# Designing a Minibinder for a Collinsella Transcriptional Regulator

The target was a transcriptional regulator from Collinsella, possibly a single domain of it.

Target sequence: MAFTETLKAVMDAKNLRSVDITSDEITAPYLSRLLKGKVKEPTWQKALVIINSLDMTVDEFCDLEAKLNAKHDSTTQDKEE

Starting binder sequence: SEEEEEREVRRLRREVRRLARRLERKFRREGAPPQYLAMVNYHKERGLRNAKTAKDLRDLIRDAREFEREQERAMQ

Predicted starting complex, target first:
Amino acid sequence: MAFTETLKAVMDAKNLRSVDITSDEITAPYLSRLLKGKVKEPTWQKALVIINSLDMTVDEFCDLEAKLNAKHDSTTQDKEE
Amino acid sequence: SEEEEEREVRRLRREVRRLARRLERKFRREGAPPQYLAMVNYHKERGLRNAKTAKDLRDLIRDAREFEREQERAMQ
């Protein structure tokens, strides 16, 4: 699963909205494009800033992504976009 | 060509692994906050798993180098 899918899962679980994540470094237009899947990958720095705005450690975010990826891997016939 | 692309991808995957080990050693030596090491591991694993083209891997390497510069600024 992409960074975006994990981000959406956290936002949903914590009832966070885009306004809760935007900042000087993560602009509303950028976040909108990311959530729509129009940004392939955030840069490492942008990813760090986003994860921090979720009140998560990087390890917590990585663990969640790994859990979501494990589900995807068990059905691995799918192509990612 | 497709064969050239495949060779370049293999070369760049080795470069990504080498760069990640170098960054890990550097961040440990310099006492960087733990999240920097976690980001290196996260992006190496994810980047190598998801990259399909040489361009993807070049972008990954560029992002890693930029992250290193950001860490250096933060440690000043």

All structures and binding effects described here came from computational models of the complex, not from measurements.

## The binder's three helices

The first design combined L23F, M39R and D63H, one mutation in each binder helix, and was predicted to weaken binding. Neither it nor the parent sequence could be placed reliably on the target, so contacts offered no explanation.

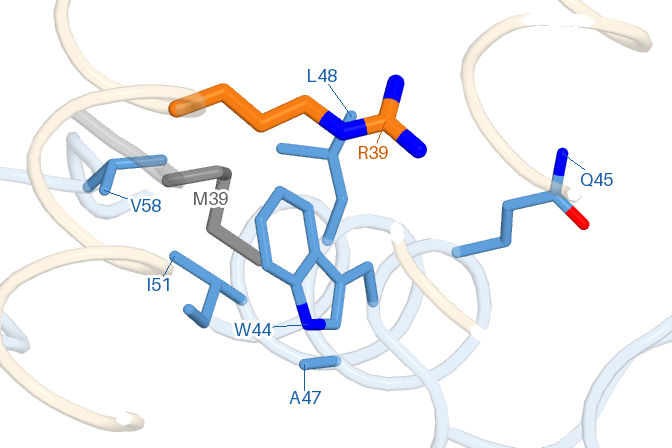
M39R near target Trp44, Ala47, Leu48 and Val58, with the old side chain in gray, the new one in orange and target residues in blue. The close-ups each come from a single predicted structure, whose polar contacts are dashed; the discussion ignores those that don't recur across predictions.

With Y42F in the second helix and L60M and E70D in the third, predicted binding was about the same. These conservative mutations left the position of the binder uncertain, and none was kept.

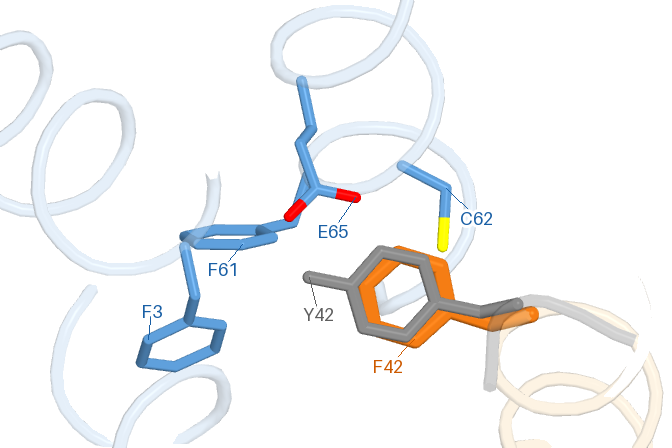
Y42F with target Phe3, Phe61, Cys62 and Glu65.

L60V alone also made little difference to predicted binding. The smaller hydrophobic side chain brought no well-defined complex.

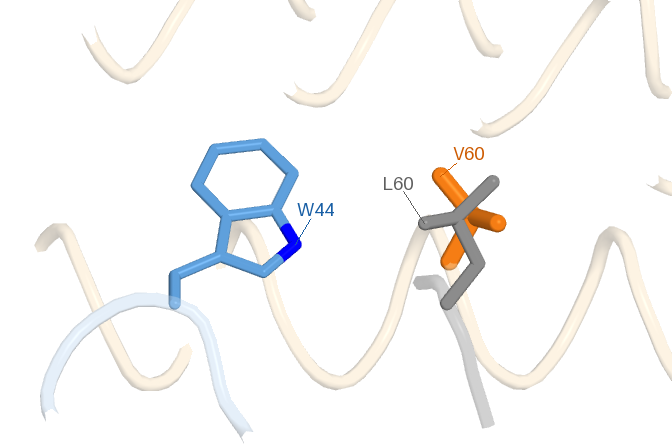
L60V with target Trp44.

D63S, which removed a negative charge from the third helix, left predicted binding essentially unchanged. Without a dependable binding mode, this said little about the value of the aspartate.

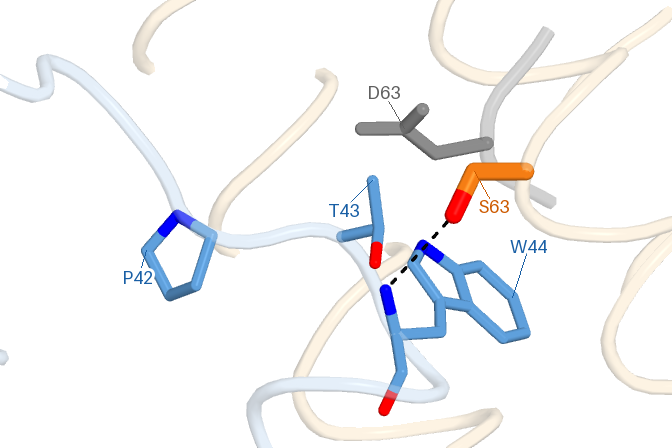
D63S with target Pro42, Thr43 and Trp44.

The next design, carrying Q35D and Y36W in the second helix and K55Q in the third, was predicted to strengthen binding. The binder now took up a defined position. Its Asp35 lay against target Val58 and hydrogen-bonded to that residue's backbone, an interaction suited to a carboxylate, which accepts hydrogen bonds from backbone NH groups. Binder Trp36 only grazed target Leu48, and Gln55 had no consistent partner. Asp35 had the clearest role, although the three mutations were not separated. All entered the parent sequence.

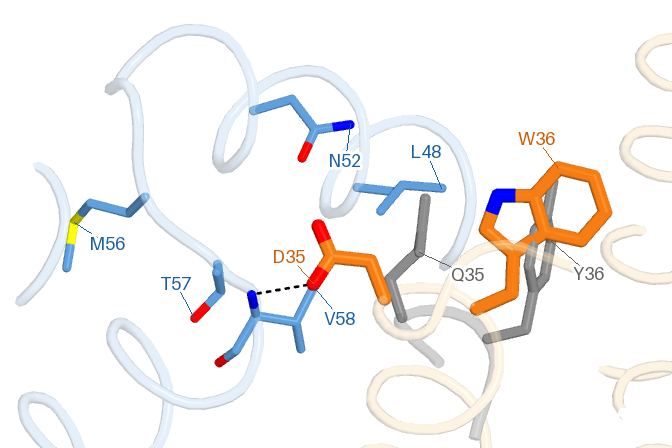
Q35D and Y36W with target Leu48, Asn52, Thr57 and Val58.

## The surface from target Trp44 to Val58

Together, L60N, F67W and Q71W gave weaker predicted binding. In the parent sequence, binder Leu60 rested on target Trp44, Phe67 covered target Trp44, Gln45 and Leu48, and Gln71 hydrogen-bonded to target Gln45. The design made one hydrophobic contact polar and enlarged the other two side chains. Any of these changes could explain why it no longer had a reliable placement.

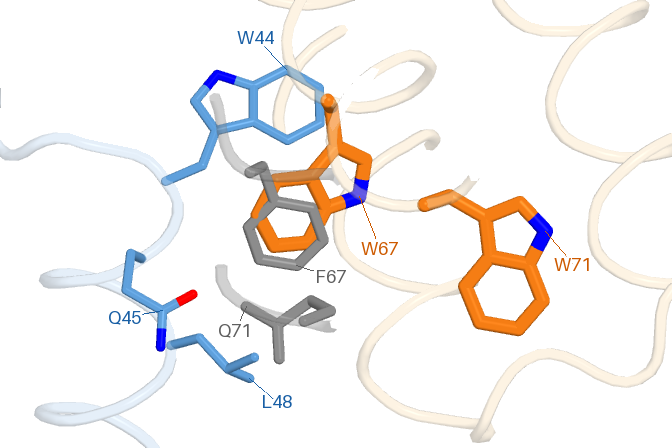
F67W and Q71W with target Trp44, Gln45 and Leu48.

The single mutation D35G was predicted to weaken binding. Glycine made only a glancing contact with target Val58, and the hydrogen bond to its backbone disappeared. Because nothing else was mutated, this design showed that Asp35 mattered in the model, probably through both its hydrogen bond and its packing.

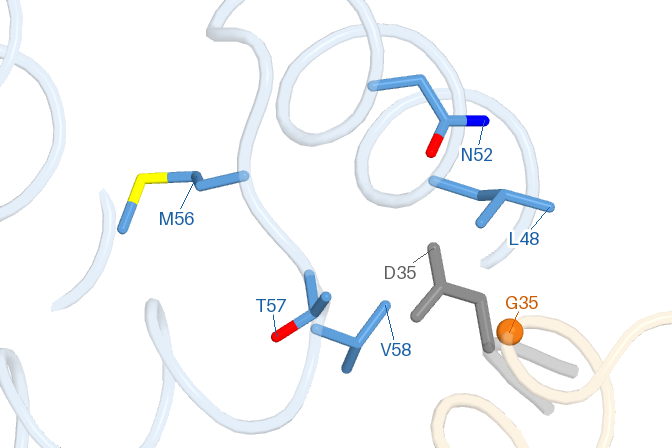
D35G with target Leu48, Asn52, Thr57 and Val58.

Predicted binding was much weaker with D35T, M39L and F67W, and the complex became ill-defined. Binder Met39 had occupied a hydrophobic patch formed by target Ala47, Leu48 and Val58. Leucine preserved its nonpolar character but changed its shape, while the design also gave up the Asp35 carboxylate and enlarged Phe67. The loss could not be assigned to one mutation.

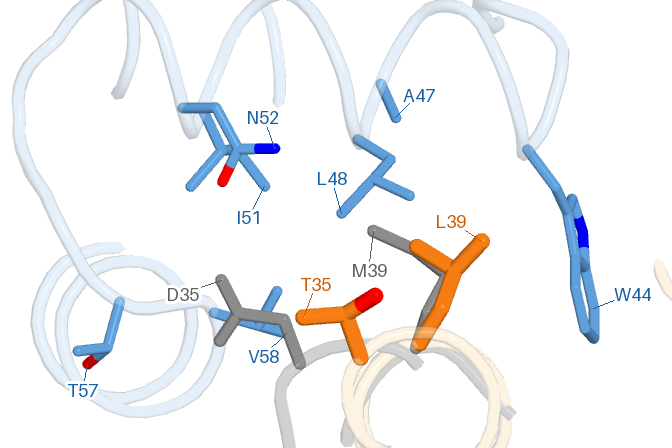
M39L and D35T with target Trp44, Ala47, Leu48 and Val58.

A64R, E70D and Q71H, all in the third helix, were predicted to weaken binding. Binder Ala64 had touched target Trp44, while Glu70 and Gln71 both met target Gln45. The new design had no dependable orientation. Arginine may have been too large beside the tryptophan, or histidine may have been unable to reproduce the glutamine's hydrogen bond.

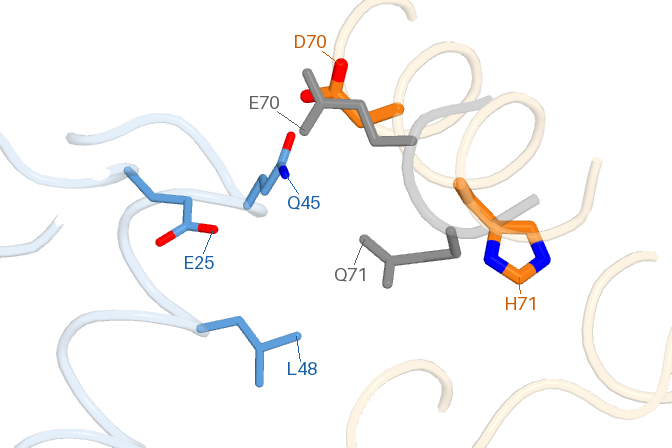
E70D and Q71H with target Glu25, Gln45 and Leu48.

Combining D35E, M39A and Q71Y also weakened predicted binding and left the placement unresolved. Alanine offered far less surface than methionine to the patch around target Leu48, a plausible cost. However, the binder's hydrogen-bonding residues facing target Val58 and Gln45 had changed too.

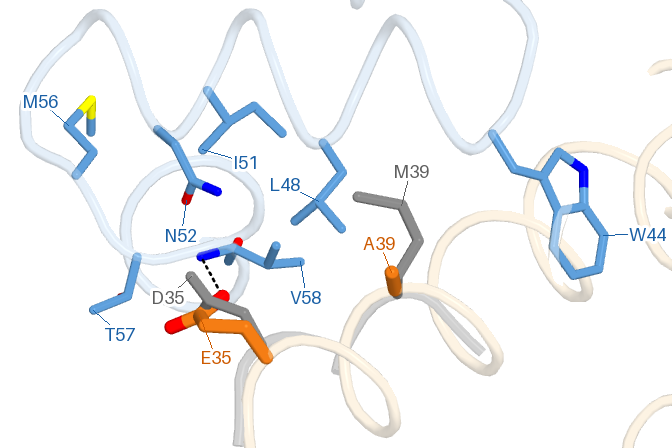
D35E and M39A with target Trp44, Leu48, Asn52 and Val58.

For V40I, F67L and E70A, predicted binding was weaker. Binder Val40 had only brushed target Trp44, whereas Phe67 lay broadly across Trp44, Gln45 and Leu48. Loss of that flat aromatic ring was a reasonable suspect, as Glu70 had met only target Gln45, but the model was too uncertain to show new contacts.

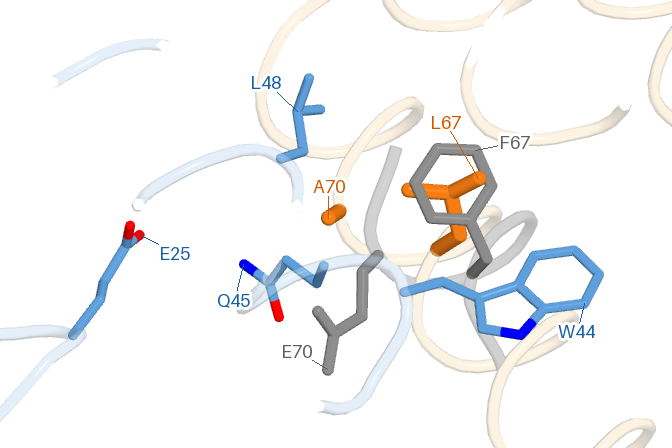
F67L and E70A with target Glu25, Trp44, Gln45 and Leu48.

L60K, F67E and Q71Y were predicted to weaken binding greatly, and no credible arrangement of the complex emerged. Charged side chains replaced two hydrophobic binder residues that had covered target Trp44. Burying a charge costs favorable interactions with water, which probably contributed. The glutamine that bonded to target Gln45 was also gone.

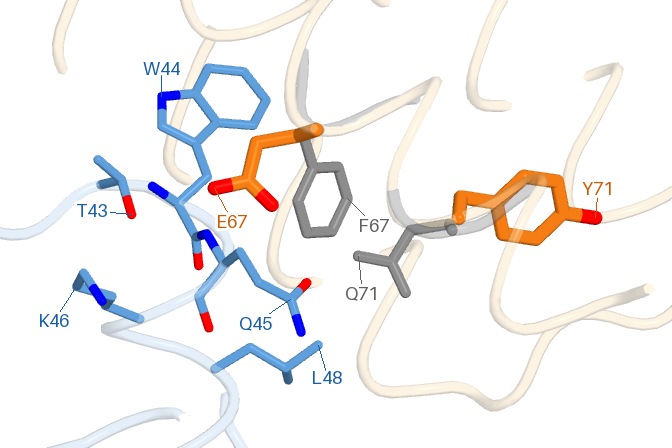
F67E and Q71Y, with the variant laid onto the earlier design's pose, beside target Trp44, Gln45 and Leu48.

## Target Trp44 and the neighboring patch

On its own, D63V gave weaker predicted binding. Valine touched target Trp44, as aspartate had. Elsewhere in the binder, Met39 gained contact with Trp44 and Leu60 lost it, suggesting a shift in packing that brought no net benefit. A more hydrophobic neighbor for the tryptophan was therefore not automatically a better one.

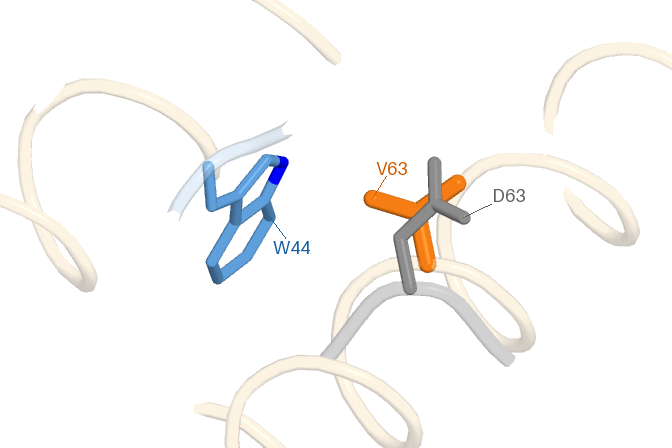
D63V with target Trp44.

M39I, A64G and E70A together were predicted to strengthen binding. Binder Ile39 met the same target residues as methionine had: Ala47, Leu48 and Val58. Its less flexible, branched side chain may have fitted them better. Gly64 and Ala70 retained only faint contact with target Trp44 and Gln45, respectively, so the smaller residues may have eased the helix's approach. No mutation could be credited alone, and all three joined the parent sequence.

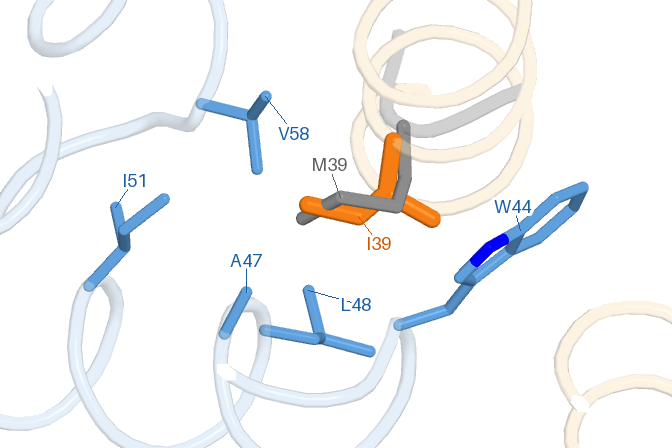
M39I with target Trp44, Ala47, Leu48 and Val58.

With D35E, L60E and Q71K, predicted binding was much weaker. Binder Asp35 had by now been hydrogen-bonding to target Asn52 as well as the Val58 backbone. The longer glutamate lost both bonds and lay against target Leu48 instead. Binder Glu60 exchanged nonpolar packing for a hydrogen bond to target Trp44, Lys71 kept the bond to target Gln45, and Leu23 came into contact with Trp44. The new interactions apparently did not repay those lost.

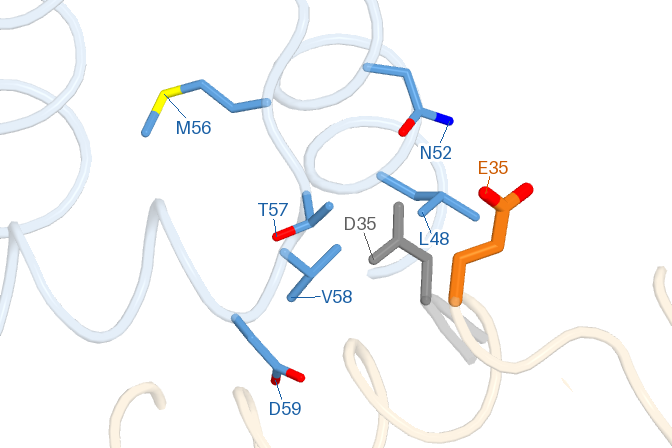
D35E with target Leu48, Asn52, Thr57 and Val58.

A large drop in predicted binding followed I39E, L60F and A70S, and the binder's position became uncertain. Glutamate put a charge where Ile39 had met the target's hydrophobic patch, the likeliest cause. Phenylalanine might also have crowded target Trp44, whereas Ala70 had had little contact to lose.

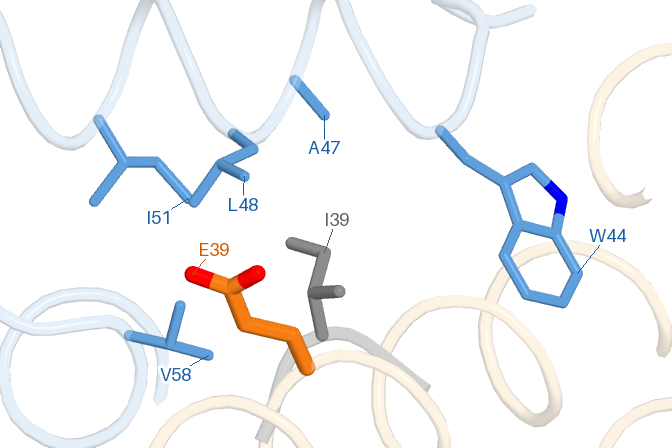
I39E with target Trp44, Ala47, Leu48 and Val58.

## Side chains along the binding helices

R62A, in the third helix, had no appreciable effect on predicted binding. Neither arginine nor alanine made lasting contact with the target, consistent with a position outside the interface. The parent sequence was retained.

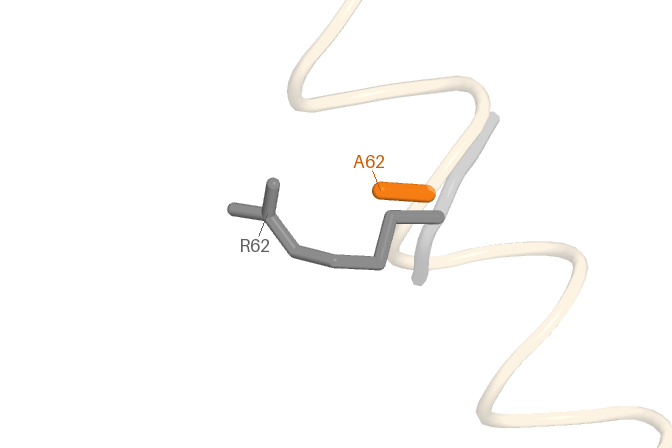
R62A, with no target residue close enough to be drawn.

H43G, in the second helix, was predicted to strengthen binding greatly. Binder His43 had rested against target Trp44, which glycine scarcely reached, but new contacts formed nearby. Binder Ile39 now met Trp44, Arg46 hydrogen-bonded to the backbone of target Pro42, and Asn50 hydrogen-bonded to target Glu41. Arg46 gave up a salt bridge with target Glu65.

Glycine usually destabilizes a helix, so the gain suggested that histidine had been in the way and that its removal let the binder settle against the target's loop. H43G was carried into the parent sequence.

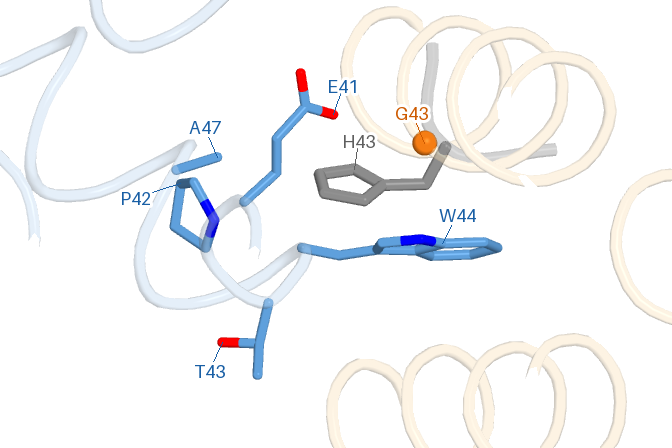
H43G with target Glu41, Pro42, Thr43, Trp44 and Ala47.

L23M, D35E and G64A gave weaker predicted binding. Binder Met23, in the first helix, and Ala64 both made fuller contact with target Trp44 than their predecessors had. Glu35 kept the hydrogen bond to the target's Val58 backbone and touched Thr57 in place of Leu48. These contacts did not explain the loss, although crowding around Trp44 was one possibility.

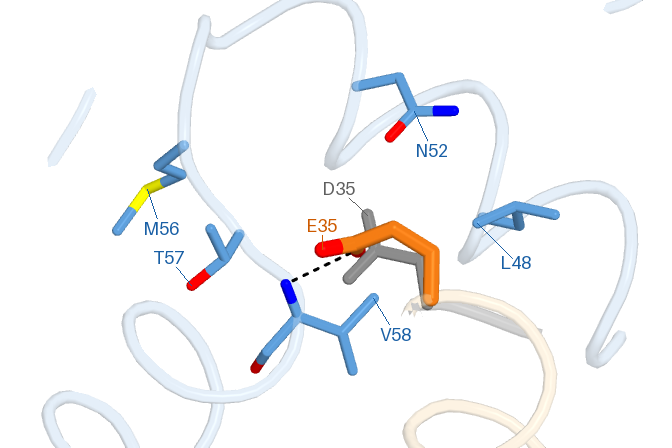
D35E with target Leu48, Asn52, Thr57 and Val58.

## The complete interface

The best design overall carried Q35D, Y36W, M39I, H43G, K55Q, A64G and E70A. Its interface was modelled with confidence, and its predicted binding was much stronger than that of the starting sequence.

Final binder sequence: SEEEEEREVRRLRREVRRLARRLERKFRREGAPPDWLAIVNYGKERGLRNAKTAQDLRDLIRDGREFERAQERAMQ

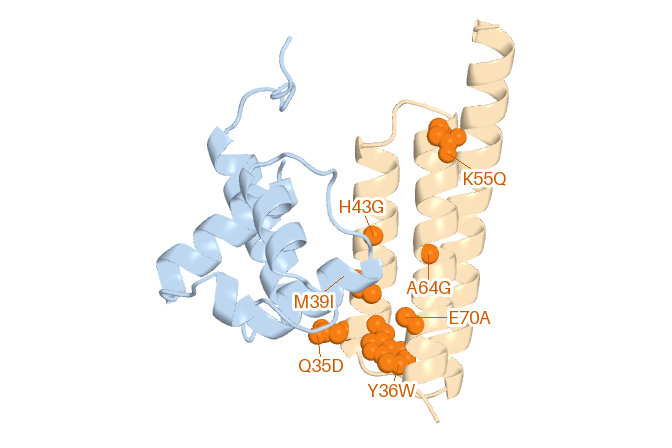
The final complex, with the target in pale blue, the binder in pale orange and side chains that differ from the start as orange spheres.

The predictions favored a binder that enclosed target Trp44 and covered the adjacent Ala47, Leu48 and Val58 with nonpolar side chains. Binder Ile39 and Phe67 spanned this surface, with Val40 and Leu60 beside Trp44 and Ala38 beside Val58. Room mattered too: glycine was strongly preferred to histidine at binder position 43, and Gly64 and Ala70 were favored as part of a group.

Polar residues secured the edges. Binder Asp35 and Asp63 hydrogen-bonded to the backbones of target Val58 and Trp44, respectively, and Gln71 bonded to target Gln45. Binder Arg46 formed a salt bridge with target Glu41 and a hydrogen bond to the Pro42 backbone, while Asn50 also bonded to Glu41. Binder Tyr42 lay against target Phe3 and Cys62 and hydrogen-bonded to Glu65, though it was never varied in a well-defined complex.

The predictions argued against replacing binder Asp35, putting valine at position 63 or adding bulk beside target Trp44. Charges at binder positions 39, 60 and 67, and replacements for Phe67 or Gln71, were also disfavored, although these were tested only in combinations. Overall, the models favored a close nonpolar fit, space for the target's tryptophan and well-placed hydrogen bonds around the rim.